# Designing a minibinder for a pyridoxamine 5'-phosphate oxidase domain protein

The target is a pyridoxamine 5'-phosphate oxidase N-terminal domain-containing protein from Acidimicrobiales.

Target sequence: MFVIPIPESHVALVSKPHGCIISTTTPSGLIQSTAMWFLYDDGKIKFSLIGHRKKFRNLEANPACTFFLMNPTNMSNVIEVRGTASIEPDADRAFVTKVRAQYGADGPPSDGPDDHRYIVTIDPARINTIPR

Starting binder: HDFDPEDADEDDLSRLAREQARALQQLLEAARRGQIYLDPDVMRFFEQMLELMKSGASPEEVARIWDSFFEYMENEDQ

The two are predicted to dock like this:
Amino acid sequence: MFVIPIPESHVALVSKPHGCIISTTTPSGLIQSTAMWFLYDDGKIKFSLIGHRKKFRNLEANPACTFFLMNPTNMSNVIEVRGTASIEPDADRAFVTKVRAQYGADGPPSDGPDDHRYIVTIDPARINTIPR
Amino acid sequence: HDFDPEDADEDDLSRLAREQARALQQLLEAARRGQIYLDPDVMRFFEQMLELMKSGASPEEVARIWDSFFEYMENEDQ
């Protein structure tokens, strides 16, 4: 019941293939930020992570995360989503393939045999926009 | 050949560049006030991008630079 939707004013922004910045908390309490491809799917911000990468381990230990997106051709158009991550397997890599297609990349990722993909969904606690 | 708003006030493209620079400056100010969170490395990159815009970079050049930074950031984490 505590779902905070993406504001209608910014649905168009999150529906375009722009890169975002995802911030997670390291074990030391420092913030780690990286650029990510994402997908607005089923009304939610989702992204793909490989399970042995630092960002995935950060989210396992501390699910707090922040999504930031700026329209690179209209920099007054910005959204920030602060929330918590839920993680589920992408065993057949269907989700990461869908993300790649949105960004014009054909076919599945070139993952190695030990790379396990996961779907990370942000459950928003606070959404900030510019303009408000 | 630094960007100079007074020299470019007659050009529609220069006005668009000033508008984008102002928007990025406002975003940086919002981040400094804590209204949104930006990692210090991202802040530094945006400050560098703002300086390029002030020196005369076109909106298309800025978008290309943004895309290149994004690819670099993605590569460093994944």
């Amino acid at each position: 019941m505590f779902v905070i939707p993406i504001p209608e004013s910014h649905v168009a922004l999150v529906s375009k293939p722009h890169g975002c910045i995802i911030s997670t908390t390291t074990p030391s309490g420092l913030i780690q930020s990286t650029a990510m491809w994402f997908l607005y799917d089923d009304g939610k911000i989702k992204f793909s992570l490989i399970g042995h990468r630092k960002k995935f381990r950060n989210l396992e230990a501390n699910p707090a995360c922040t999504f930031f997106l700026m329209n690179p051709t209209n920099m007054s158009n910005v959204i920030e989503v602060r929330g918590t991550a839920s993680i589920e397997p992408d065993a057949d890599r269907a989700f990461v393939t869908k993300v790649r297609a949105q960004y014009g990349a054909d076919g599945p990722p070139s993952d190695g045999p030990d790379d396990h993909r996961y779907i990370v969904t942000i459950d928003p606690a606070r959404i900030n926009t510019i303009p408000r | 050949h630094d960007f100079d708003p007074e020299d470019a006030d007659e050009d529609d493209l220069s006005r668009l560049a000033r508008e984008q620079a102002r928007a990025l400056q406002q975003l940086l100010e919002a981040a400094r006030r804590g209204q949104i969170y930006l990692d210090p490395d991202v802040m530094r990159f945006f400050e560098q991008m703002l300086e390029l815009m002030k020196s005369g970079a076109s909106p298309e050049e800025v978008a290309r630079i943004w895309d290149s930074f994004f690819e670099y950031m993605e590569n460093e984490d994944q």

All structures and binding effects here are computed estimates that await experimental confirmation.

## Aromatic contacts and the central loop

What is the expected affinity change for the L27F+F46L mutant?

Result: A decrease. In the starting binder, L27 rests against target F68 and V78, and F46 against target F68 and M70. Exchanging their shapes may spoil the fit around that shared ring, though the mutant's own pose is uncertain.

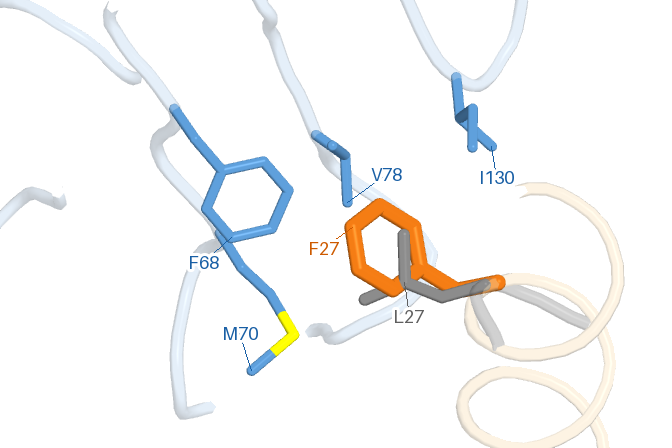
L27F overlaid on the earlier pose near target F68, M70 and V78, with the old side chain gray, the new one orange and target residues blue. The close-ups each come from a single predicted structure, whose polar contacts are dashed; the text follows the consensus of the predictions, so the two can differ.

Up, down, or flat: predicted binding after Y37V+D77L?

Result: Down. Binder loop residue Y37 covers target S23 and I31, and its backbone hydrogen-bonds to target E80. Valine offers less surface, while leucine removes a negative charge beside target K55. Either could contribute.

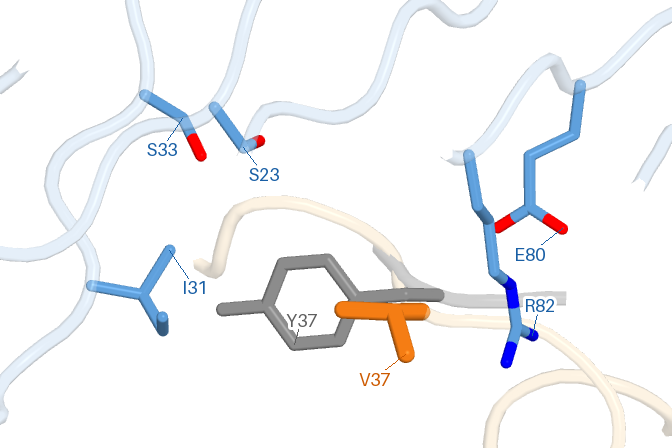
Y37V overlaid on the earlier pose near target S23, I31 and E80.

Claim: Y37K+E74R and the current lead, still the starting design, are predicted to bind about equally. True or false?

Result: False; the mutant is predicted to bind worse. Lysine replaces the ring lying on target I31, and arginine reverses a charge that only grazes target A35 and W37. No dependable pose emerges to separate their effects.

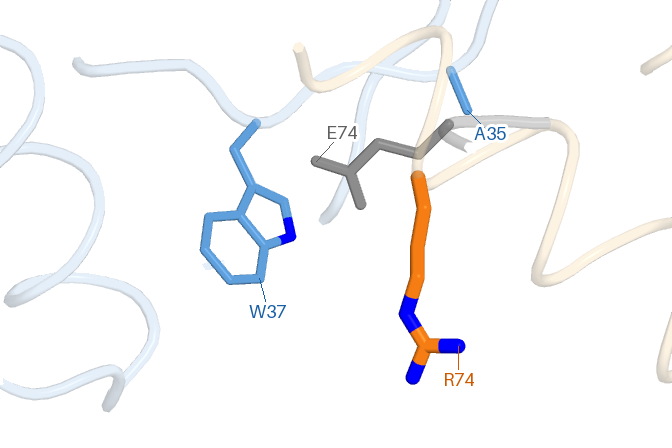
E74R overlaid on the earlier pose near target A35 and W37.

Is modelled binding enhanced by L27F+F70L?

Result: No, diminished. Binder F70, on helix 3, lies against target G19, C20 and A35. Both unfavorable mutants at position 27 carry phenylalanine, suggesting crowding near target F68, so the loss cannot be pinned on F70L.

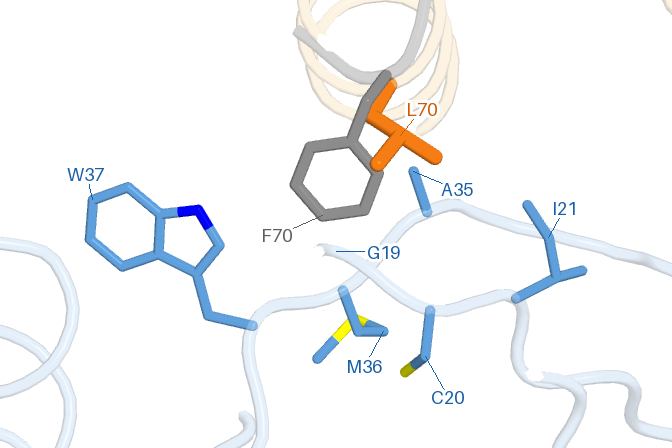
F70L beside target G19, C20, I21 and A35.

## Helices 1 and 3

Does A30S+E74Q reduce the binder's predicted affinity?

Result: Yes, it seems to decrease. Binder A30 has no lasting target contact and E74 only a marginal one, so the contacts do not explain the loss.

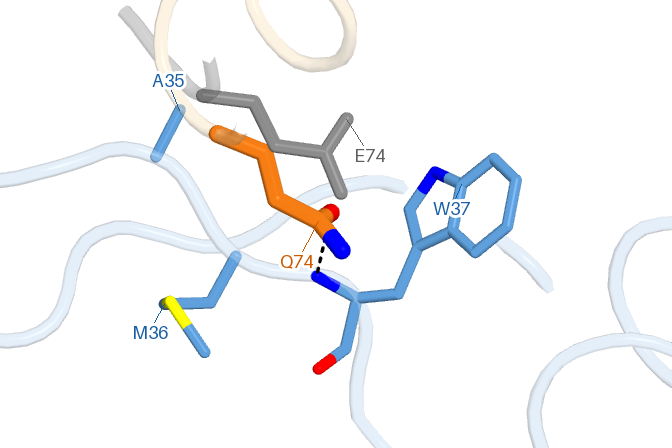
E74Q beside target A35, M36 and W37.

Classify the computed effect of Q20K+V62G on affinity: enhancing, neutral, or detrimental?

Result: Detrimental. Binder Q20 hydrogen-bonds to the backbone of target T73 and M75, an arrangement lysine may not reproduce. Binder V62 merely brushes target M75, but glycine could loosen helix 3.

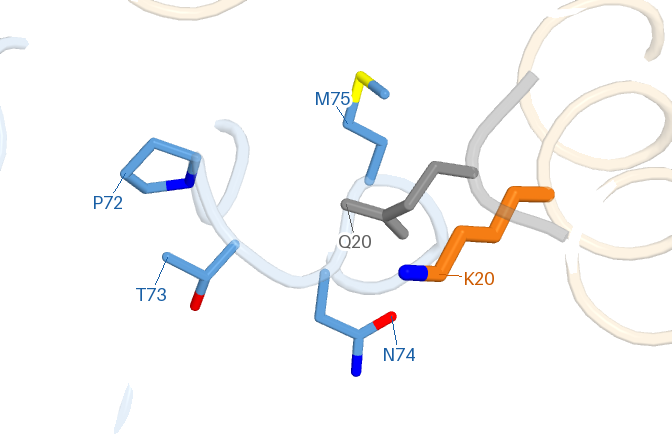
Q20K beside target T73, N74 and M75.

What is the expected affinity change for W66Y+E74M?

Result: A large increase, and this mutant becomes the current lead. Binder Y66 keeps tryptophan's contacts with target M70 and P72. Binder M74 settles against target A35 and W37, which glutamate hardly reached. A flexible nonpolar chain plausibly suits that patch, although neither replacement is tested alone.

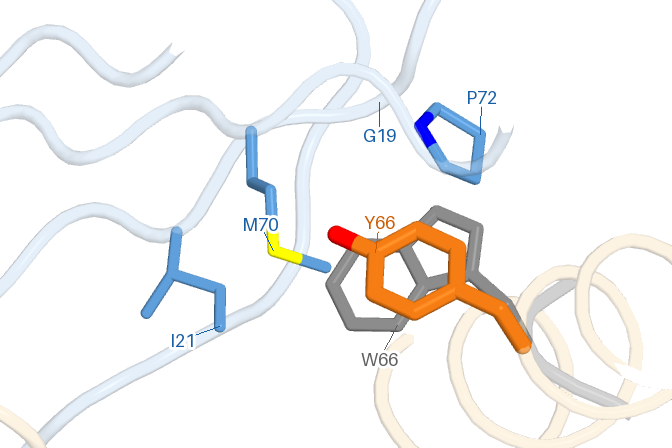
W66Y beside target M70 and P72.

Up, down, or flat: predicted binding after Q20S+G34Q?

Result: Sharply down. Serine is probably too short for glutamine's hydrogen bonds to target T73 and M75. Binder G34 only skims target R82, but the loop may need its backbone flexibility.

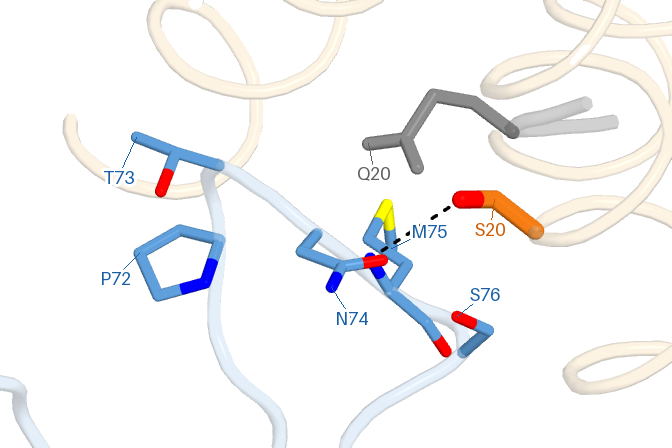
Q20S beside target T73, N74 and M75.

## The helices facing target residues 68 to 78

Claim: Q20H+M49F and the current lead are predicted to bind about equally. True or false?

Result: False; the mutant is predicted to bind far worse. Binder Q20 bonds to the backbone of target M75, and M49 nestles against that same residue. Two rigid rings may fit poorly where flexible chains sat.

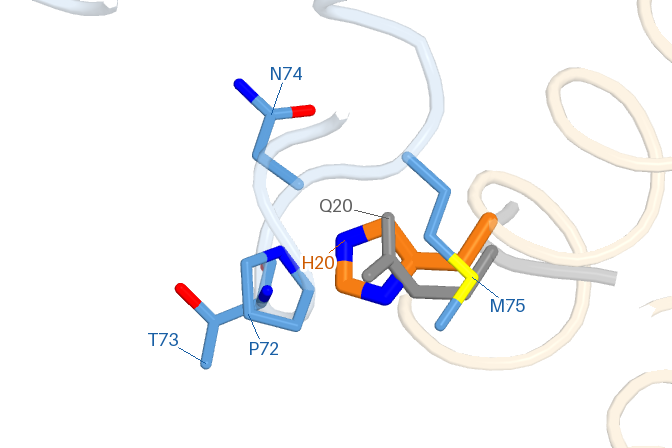
Q20H overlaid on the earlier pose near target T73, N74 and M75.

Is modelled binding enhanced by L24Y+L27I?

Result: No, greatly diminished, with no reliable pose. Binder L24 touches target M75, and L27 touches target F68 and V78. Tyrosine adds bulk and isoleucine moves a branch toward the backbone, so shape may matter here as much as hydrophobicity.

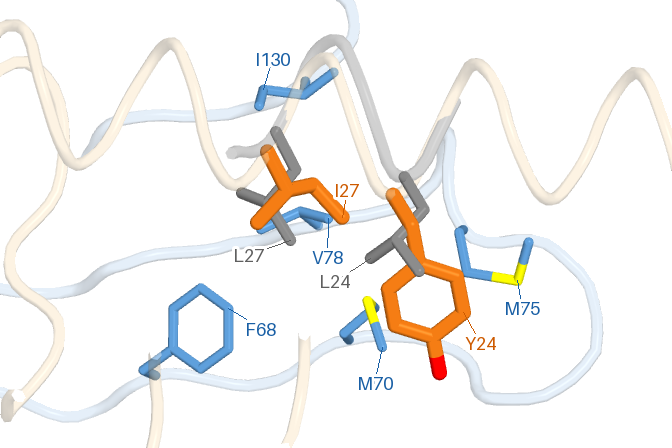
L24Y+L27I beside target F68, M75 and V78.

Does F46M+F70Y reduce predicted affinity?

Result: Yes, it seems to fall steeply. Methionine, like leucine earlier, removes the binder's ring from target F68 and M70. Tyrosine brings a hydroxyl toward target G19, C20 and A35, where it may lack room or a partner.

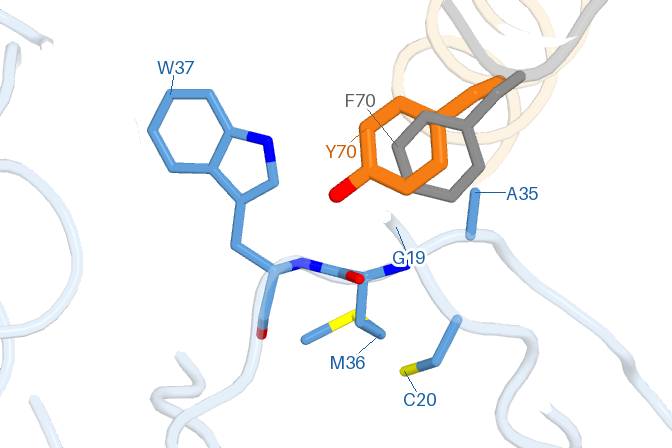
F70Y beside target G19, C20 and A35.

Classify the computed effect of A63H+Q78N: enhancing, neutral, or detrimental?

Result: Enhancing, and both replacements join the current lead. Binder A63 makes no consistent contact, whereas histidine reaches target P72 and T73. Binder position 78 only grazes target R53 before and after. The added histidine contact is the likelier explanation, but it is not isolated.

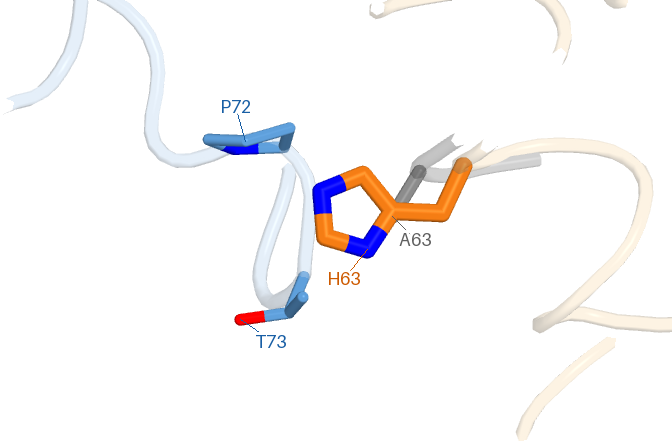
A63H beside target P72 and T73.

## The target's strands and the residues across from them

What is the expected affinity change for I36Y+V62W?

Result: A large decrease. Binder I36 fits against target F68, E80 and I130, while V62 sits just at the edge of target M75. Either larger ring could crowd the interface or disturb the binder's fold.

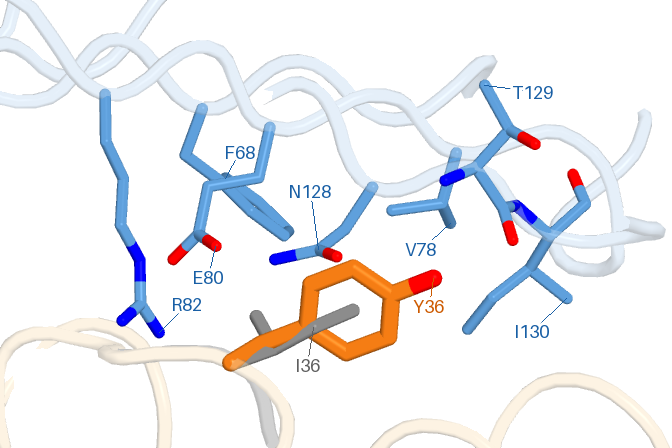
I36Y overlaid on the earlier pose near target F68, E80 and I130.

Up, down, or flat: predicted binding after Q35E+Y37G?

Result: Far down. Binder Q35 hydrogen-bonds through its backbone to target R82 and N128, which glutamate could in principle also do. Glycine removes the side chain covering target S23 and I31 and may slacken the loop.

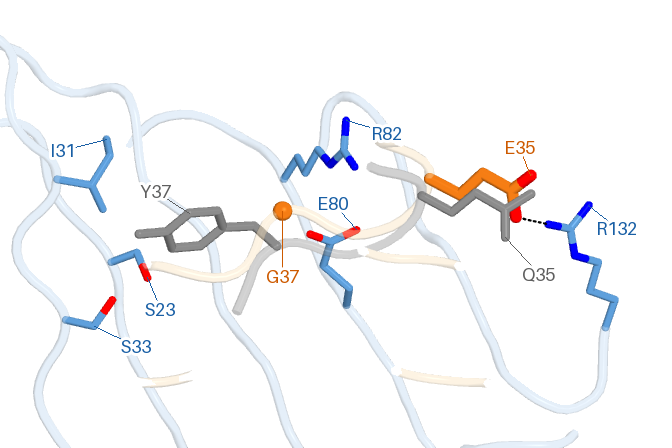
Q35E+Y37G beside target S23, I31, E80 and R82.

Claim: V42T+F70L and the current lead are predicted to bind about equally. True or false?

Result: False; the mutant is predicted to bind better and becomes the current lead. Binder T42, similar in shape to valine, stays on target I21. Binder L70 keeps target G19 and A35 and trades C20 for I21, while binder M53 loses its contact with target M75. F70L earlier accompanied a loss, so its effect may depend on the surrounding sequence, or L27F may have caused that loss.

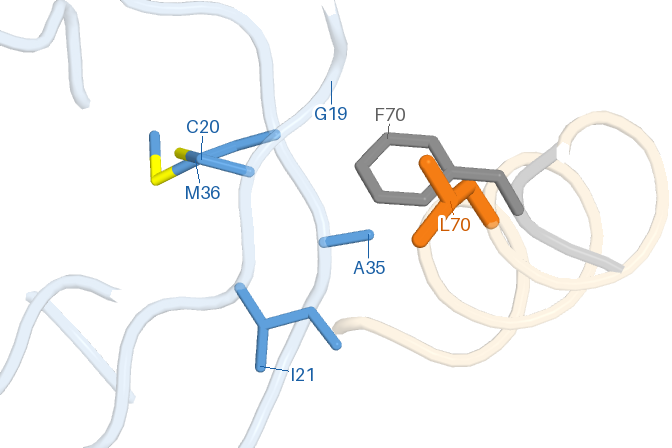
F70L beside target G19, I21 and A35.

Is modelled binding enhanced by Q20N+Y37P?

Result: No, strongly diminished. Asparagine keeps glutamine's amide but is one carbon shorter, perhaps too short for the backbone of target T73 and M75. Proline removes the ring from target S23 and I31 and could distort the backbone that bonds to target E80.

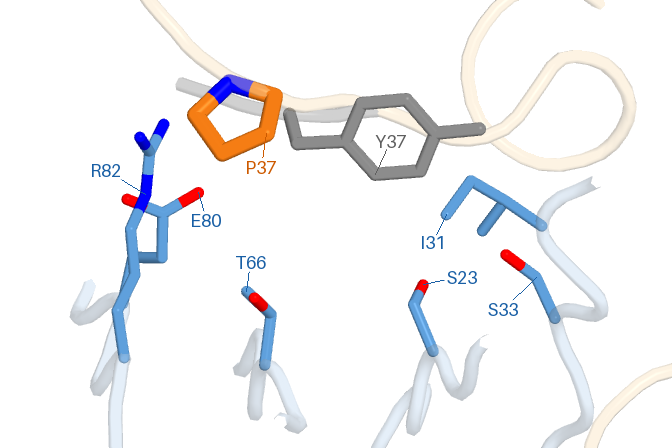
Y37P overlaid on the earlier pose near target S23, I31 and E80.

Does Y37D+L70A reduce predicted affinity?

Result: Yes, it seems to drop greatly, and the pose becomes uncertain. Aspartate replaces the binder's ring with a negative charge near target E80. Alanine probably leaves a gap over target G19, I21 and A35.

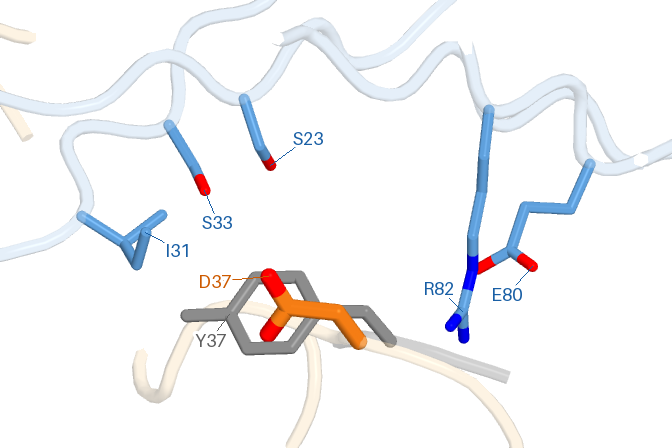
Y37D overlaid on the earlier pose near target S23, I31 and E80.

## What this target wants from a binder

The best design carries V42T+A63H+W66Y+F70L+E74M+Q78N. It has a confidently modelled interface and is predicted to bind far better than the start.

Final binder: HDFDPEDADEDDLSRLAREQARALQQLLEAARRGQIYLDPDTMRFFEQMLELMKSGASPEEVHRIYDSFLEYMMNEDN

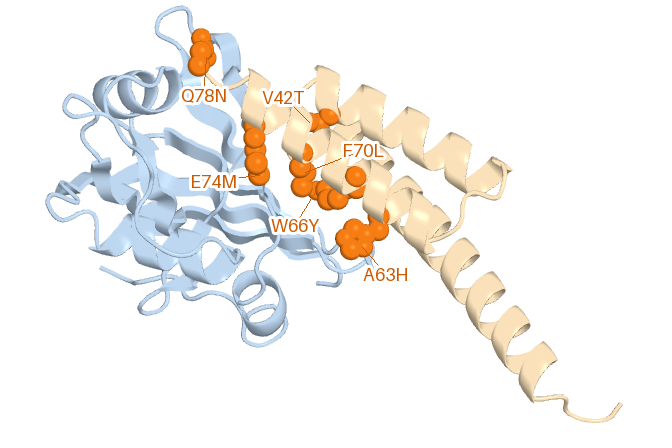
The final complex, with the target pale blue, the binder pale orange and the replaced side chains as orange spheres.

The predictions favor a largely nonpolar face held by a few hydrogen bonds involving backbone atoms. Because replacements come in pairs, each preference is an inference.

On the binder's first two helices, they favor glutamine at 20 for the backbone of target T73 and M75. Binder A23, L24 and M49 surround target M75, while L27 and F46, with loop residues I36 and L38, enclose target F68. Compact T42 meets target I21. In the loop, Y37 supplies a ring for target S23 and I31, and the backbones of Q35 and Y37 bond to target R82 and E80.

On helix 3, they favor histidine at 63 and tyrosine at 66 around target P72. Nonpolar, nonaromatic L70, M73 and M74 converge on target A35, with M74 extending to target W37.

The predictions argue against replacing binder Q20 or Y37, since every mutant that does so fares worse. They also disfavor rings at binder positions 24, 27, 36, 49 and 62, removing the ring at 46, and alanine or tyrosine at 70.